# Side-chain changes in a minibinder against an ImmA/IrrE family metallo-endopeptidase

The binder covered a surface of this Enterococcus protein made of strands bearing aromatic and aliphatic side chains, flanked by charged residues and a tyrosine-bearing stretch of helix and loop. The 68-residue minibinder faced it with two helices.

Target sequence: MDSISPRLLSKLRELDIDLIFTKMQRRGFYWPKERAIVINETILGANDVNFEIAHELAHALENHDTYGVLYKRSFVWNSKIESEANLLAVKMLIDVYLEENDMEFEQLNSTKFMEYYGIRSCLFEEVDKTLRSNFSH

Starting binder sequence: NMSKPTLIEFVQAVDRLRMATGRFLEAAHEAIEEAGLPEEAFERVRKAVEKLIEIREDEIKEEVIAAN

This is the structural model for those sequences.
């Protein structure tokens, strides 16, 4: 619990979404019928726990079909749904990062941000795109 | 309504069900592609399976509540 962003917890509370940690096979999922984000307890101490929470919250906010997200294979839009969730998760964590560190957007470094949240390097393009989009506007 | 331990048990059962469902849907999609059938055929299978899983999740909820 100590590794979890207070700002993310506040967002969950505002949206009346429960956060549950338990032993299970998946890393996490959003469960619309119960309005709950469920996270594998094995990642509680992991550097990327906040990204996983934000990712599942993104599914909730985008009203993604959770059964479509259950399988990873063979569908273009299964990839599209996950890409949309990753992009929104990055956007949320940028806001959280700036607020929790009392930082201006212009001070943000994409590499340090990604290291801070344990964001995998395969998402670098998403992070870079988000930063350049906000900067250009 | 559910106590925390009961909810955890329910969530764990749902997790197992959803993992098995995902494997089934992957196999079904591959079979449909190998048969040369259109994507719409898989979409119909997926929707039918999703309805069945919804029913099963409700049954699991009742079973877990009754057991506790």
């Amino acid at each position: 619990m100590d590794s979890i962003s207070p700002r993310l917890l506040s967002k969950l509370r505002e949206l009346d979404i429960d956060l549950i940690f338990t032993k299970m096979q998946r890393r996490g999922f959003y469960w619309p019928k119960e309005r709950a984000i469920v996270i594998n307890e094995t990642i509680l101490g992991a550097n990327d726990v906040n990204f996983e929470i934000a990712h599942e919250l993104a599914h909730a906010l985008e009203n993604h079909d959770t059964y479509g997200v259950l399988y990873k294979r063979s569908f273009v839009w299964n990839s599209k749904i996950e890409s949309e969730a990753n992009l929104l998760a990055v956007k949320m964590l940028i806001d959280v990062y700036l607020e929790e560190n009392d930082m201006e957007f212009e001070q943000l470094n994409s590499t340090k941000f990604m290291e801070y949240y344990g964001i995998r390097s395969c998402l670098f393009e998403e992070v870079d795109k988000t930063l350049r989009s906000n900067f250009s506007h | 309504n559910m106590s925390k331990p009961t909810l955890i048990e329910f969530v764990q059962a749902v997790d197992r069900l959803r993992m098995a469902t995902g494997r089934f849907l992957e196999a079904a999609h591959e079979a449909i592609e190998e048969a040369g059938l259109p994507e719409e055929a898989f979409e119909r299978v997926r929707k039918a399976v999703e309805k069945l899983i919804e029913i099963r999740e409700d049954e699991i909820k009742e079973e877990v509540i009754a057991a506790n």

Every structure and every verdict on binding came from prediction, with nothing measured. Each variant was built on the running best, initially the starting design, and compared with it.

## Q12D and H29V

I would call Q12D with H29V a loser for predicted binding. In the first helix, Gln12 had hydrogen-bonded to target Thr22 and the backbone of Lys23, while His29 only grazed target Arg73 and Ser74. The variant could not be placed reliably. The shorter aspartate may have fallen short of glutamine's partners, but neither change was tested alone.

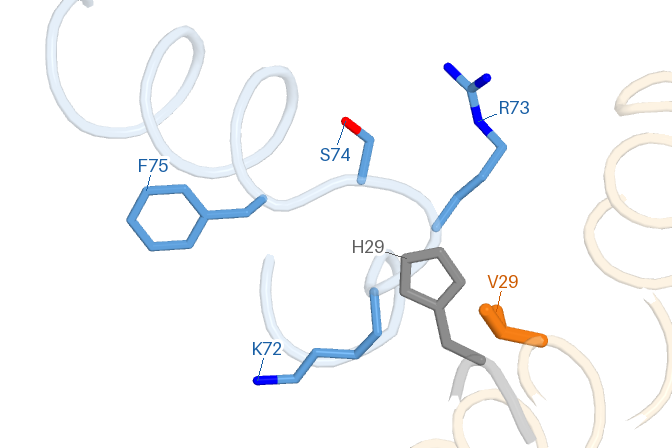
H29V near target Arg73 and Ser74, with the old side chain gray, the new one orange and target residues blue. In every panel, a dashed line is a polar contact in that particular model; the text counts only contacts that most of the models share.

## E43A and R46G

E43A with R46G merited a look because it left predicted binding about level. In the second helix, Glu43 had lacked a steady partner and Arg46 had brushed target Trp77; both replacements lightly touched target Tyr67. Binder Val11, Val14 and Leu25 gained packing, perhaps offsetting contacts with that tyrosine lost by binder Glu50, Ile53 and Glu57.

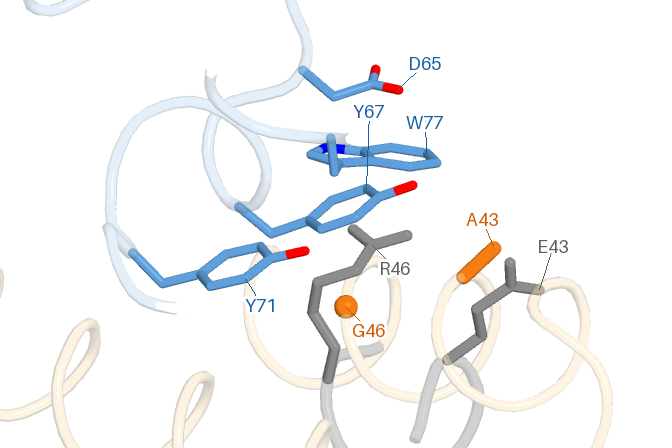
E43A and R46G with target Asp65, Tyr67, Tyr71 and Trp77.

## I8L and E39A

With I8L and E39A, computed binding came out about equal to the running best. In the first helix, Ile8 had skimmed target Thr22, and leucine added only faint contact with Ile20 and Phe21 on that strand. In the second, Ala39 lost glutamate's glancing contact with target Ser74. Both positions appeared peripheral.

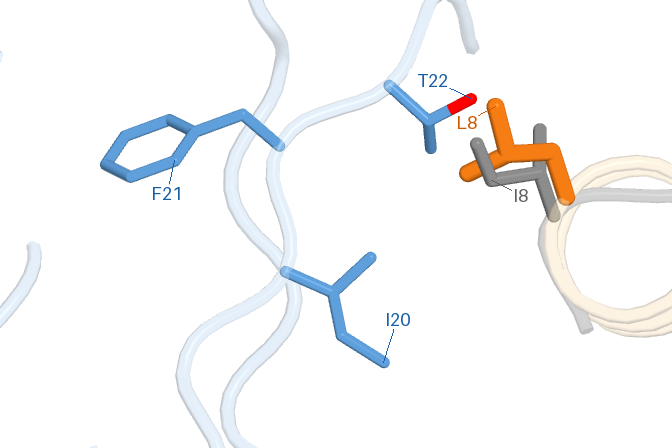
I8L beside target Ile20, Phe21 and Thr22.

## V11H

After V11H, the binder was predicted to bind more loosely. Val11, in the first helix, had rested against target Trp31 and Val38, whereas histidine yielded no dependable binding arrangement. Its larger, polar ring probably fitted this hydrophobic patch poorly.

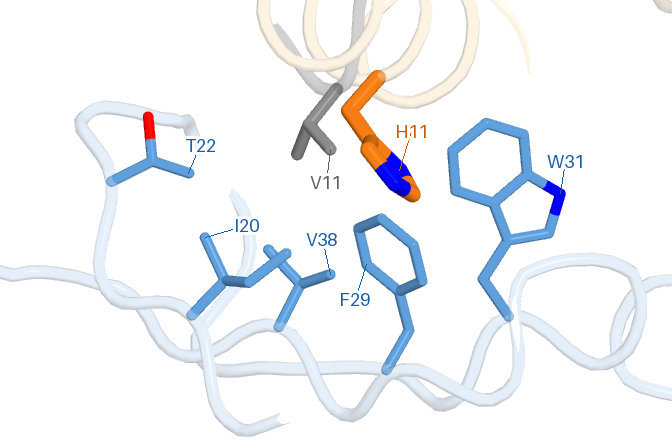
V11H among target Phe29, Trp31 and Val38.

## I53V

I would call I53V neutral for predicted binding. Both isoleucine and valine at this second-helix position lay against target Tyr67, suggesting that the extra carbon was dispensable.

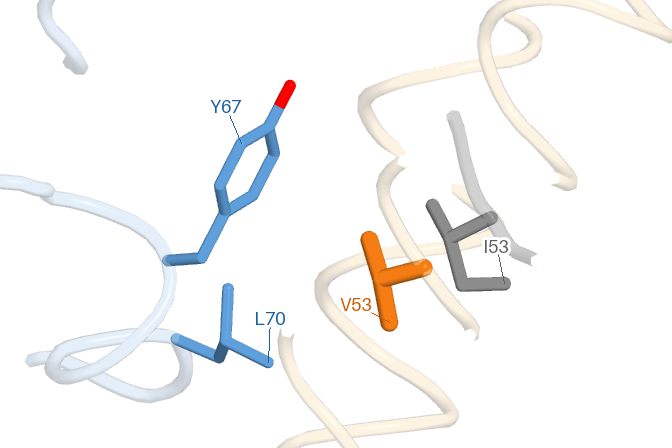
I53V beside target Tyr67 and Leu70.

## F10R and E57L

F10R with E57L deserved attention because it impaired modelled binding. Phe10, in the first helix, had packed against target Trp31 and Glu34, and Glu57, in the second, had leaned on and hydrogen-bonded to target Tyr67. No trustworthy complex emerged. Replacing an aromatic ring with a charge, or removing a hydrogen-bond acceptor, could each have been responsible.

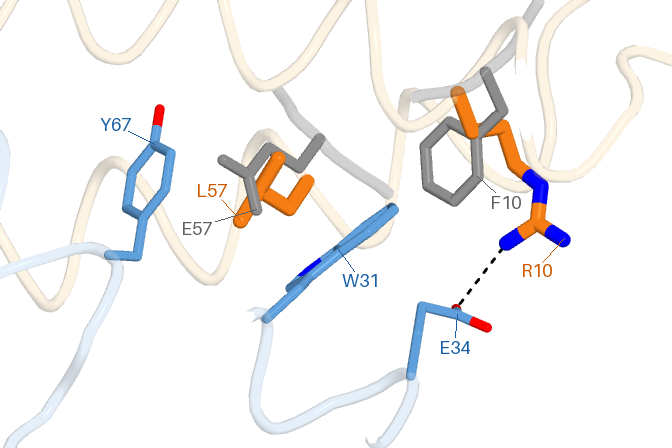
F10R and E57L with target Trp31, Glu34 and Tyr67.

## E54I

With E54I, predicted binding roughly matched the running best. Glu54, in the second helix, had scarcely reached target Lys33 and Tyr67, while isoleucine settled against the tyrosine. Binder Glu26 and Asp58 also gained contacts, but binder Asp15 lost its packing with target Gln25 and its bond to the Arg26 backbone, possibly cancelling any benefit.

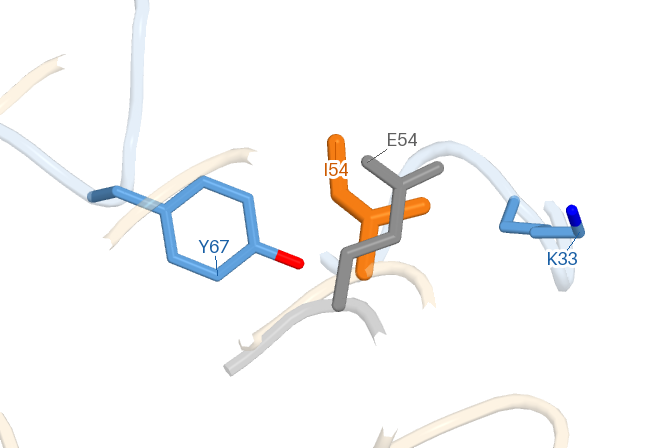
E54I near target Lys33 and Tyr67.

## I32V

After I32V, the binder was expected to bind as before. Neither side chain at this first-helix position consistently met the target. Binder Ile53 lost its packing against target Tyr67 without evident cost.

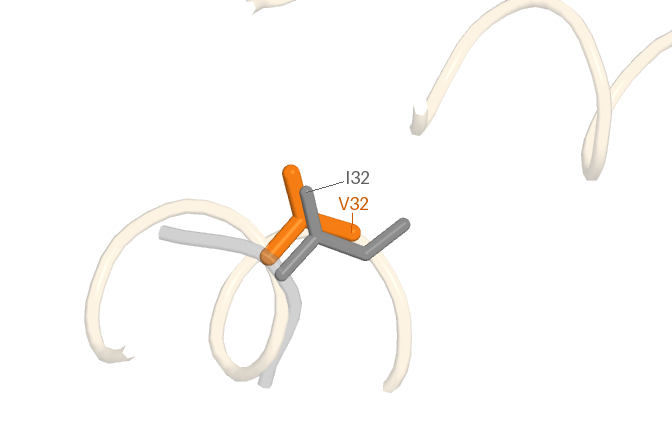
I32V, with the old binder overlaid on the new pose and no target residue near enough to draw.

## E54D

I would judge E54D neutral for computed binding. Where glutamate had made only marginal contact, aspartate formed a salt bridge and a backbone hydrogen bond with target Lys33, and both packed against and hydrogen-bonded to target Tyr67. These richer contacts did not explain the flat outcome, and the starting design remained the running best.

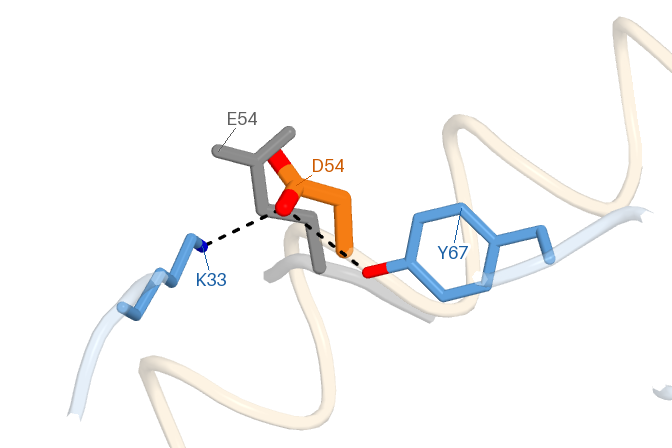
E54D beside target Lys33 and Tyr67.

## V11W

V11W was worth examining because it weakened predicted binding. Valine's fit against target Trp31 and Val38 gave way to an uncertain placement of the binder. Since tryptophan is largely hydrophobic, this result and that of histidine together suggested a limit on size.

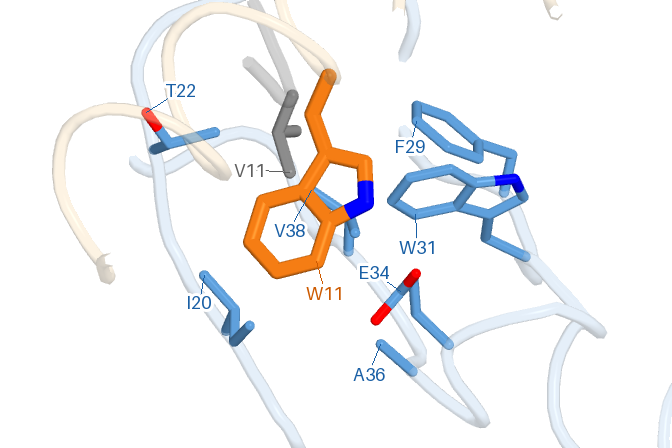
V11W among target Ile20, Phe29, Trp31 and Val38.

## R18L and M19V

With R18L and M19V, predicted binding came out far stronger, and this variant became the running best. In the first helix, Arg18 had lain against target Phe29 and Leu70; leucine instead met target Arg26, Trp31 and Leu70. Met19 had covered target Gln25 and Arg26, and valine retained the glutamine contact.

Elsewhere, binder Met2 reached target Glu34 and binder Val14 reached target Phe29. Target Trp31 gained a hydrogen bond from binder Glu57 while losing its contact with binder Val11. Leucine plausibly suited the nonpolar surroundings and removed a positive charge near target Arg26, but the gain could be assigned only to the pair.

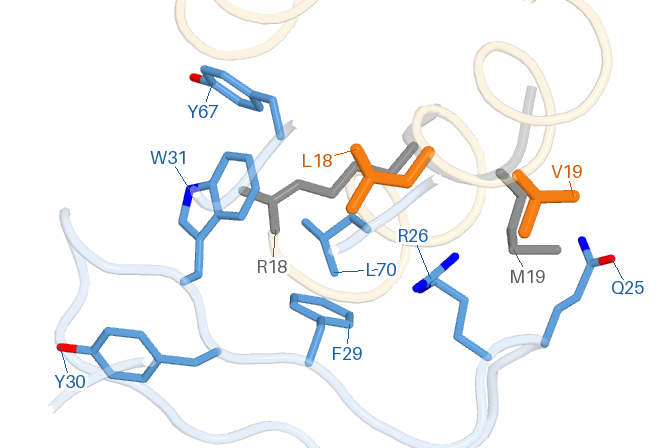
R18L and M19V with target Gln25, Arg26, Phe29, Trp31 and Leu70.

## V11A

After V11A, the binder was predicted to bind more tightly, and the change was carried forward. Valine had by now packed only against target Val38, whereas alanine also met target Trp31. Binder Leu7 joined it on that ring, and binder Glu54 gained a backbone hydrogen bond with target Lys33. The smaller residue may have let the helix sit closer, outweighing contacts lost by binder Met2 and Glu57, including the latter's salt bridge to target Lys33.

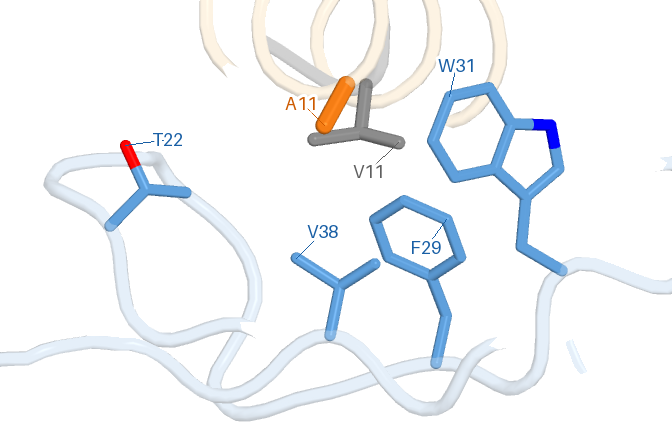
V11A among target Thr22, Phe29, Trp31 and Val38.

## A11I

I would call A11I a heavy loser for predicted binding. Isoleucine kept alanine's contacts with target Trp31 and Val38 and added target Ile20. However, binder Leu7 lost that same Ile20, and both it and binder Phe10 came away from target Glu34. The branched side chain probably displaced its neighbours, consistent with the other bulky residues tried here.

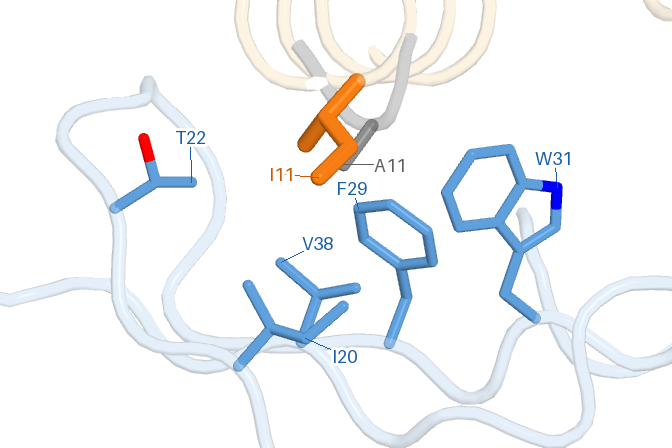
A11I beside target Ile20, Trp31 and Val38.

## E26Q and E57L

E26Q with E57L merited a look because it greatly impaired computed binding. Position 26, in the first helix, grazed target Ser74 before and after. Glu57 had hydrogen-bonded to target Trp31 and rested on target Lys33, whereas leucine offered only packing, against target Trp31 and Tyr67. Binder Leu7 and Ala11 lost the tryptophan, and binder Glu54 lost its bond to the lysine. The contacts pointed towards the missing carboxylate at position 57, although no variant isolated it.

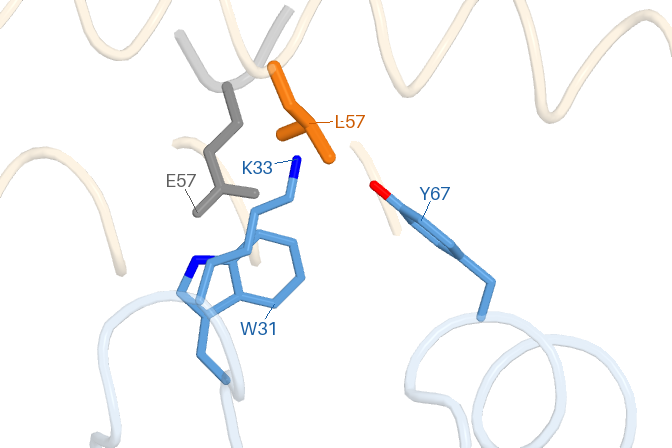
E57L with target Trp31, Lys33 and Tyr67.

## V49Y

With V49Y, modelled binding came out far weaker than for the running best. Val49, in the second helix, had made no stable target contact, and the variant could not be positioned with confidence, so contacts offered no explanation. The large ring may have disturbed the binder's own packing or crowded the interface.

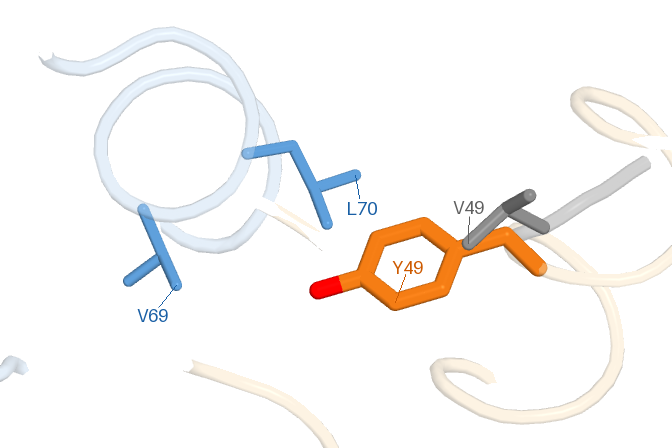
V49Y overlaid on the earlier design's pose, near target Val69 and Leu70.

## K4R

After K4R, the binder was expected to bind more tightly, and the change was kept. Lys4, at the start of the first helix, had lacked a steady partner. Arginine formed a salt bridge with target Asp18 and hydrogen-bonded to the backbone of target Leu19, while binder Glu54 lost its backbone bond with target Lys33. As the charge was unchanged, the gain probably reflected arginine's reach and its broader hydrogen-bonding group.

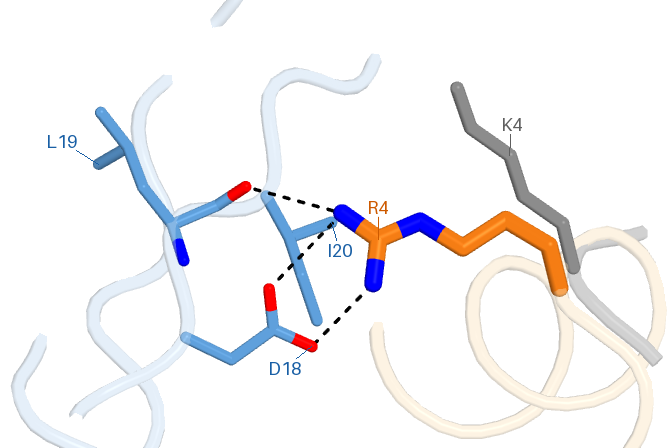
K4R beside target Asp18, Leu19 and Ile20.

## The design carrying K4R, V11A, R18L and M19V

The best design combined these four changes. It ranked far above the start in predicted binding, and its interface was modelled with confidence.

Final binder sequence: NMSRPTLIEFAQAVDRLLVATGRFLEAAHEAIEEAGLPEEAFERVRKAVEKLIEIREDEIKEEVIAAN

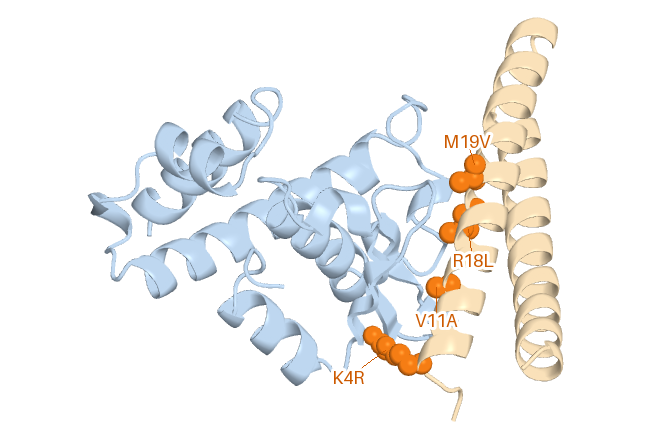
The final complex, with the target pale blue, the binder pale orange and the side chains changed from the start as orange spheres.

The predictions favoured a first helix that laid nonpolar side chains, Leu7, Phe10, Ala11 and Val14, across target Ile20, Phe29, Trp31 and Val38. Binder position 11 did best when small, and Leu18 with Val19 was preferred to arginine with methionine. Polar residues bordered this core: binder Arg4 paired with target Asp18, while binder Gln12 and Asp15 bonded to the backbone of the target loop spanning Lys23 to Arg26.

On the second helix, the favoured design used Glu57 to hydrogen-bond to target Trp31 and Tyr67, and Asp58 and Lys61 to complement target Lys33 and Glu34. Binder positions 53 and 54 tolerated the changes tried without benefiting. The predictions argued against bulk at position 11, tyrosine at position 49, and the paired changes that removed Phe10, Gln12 or Glu57.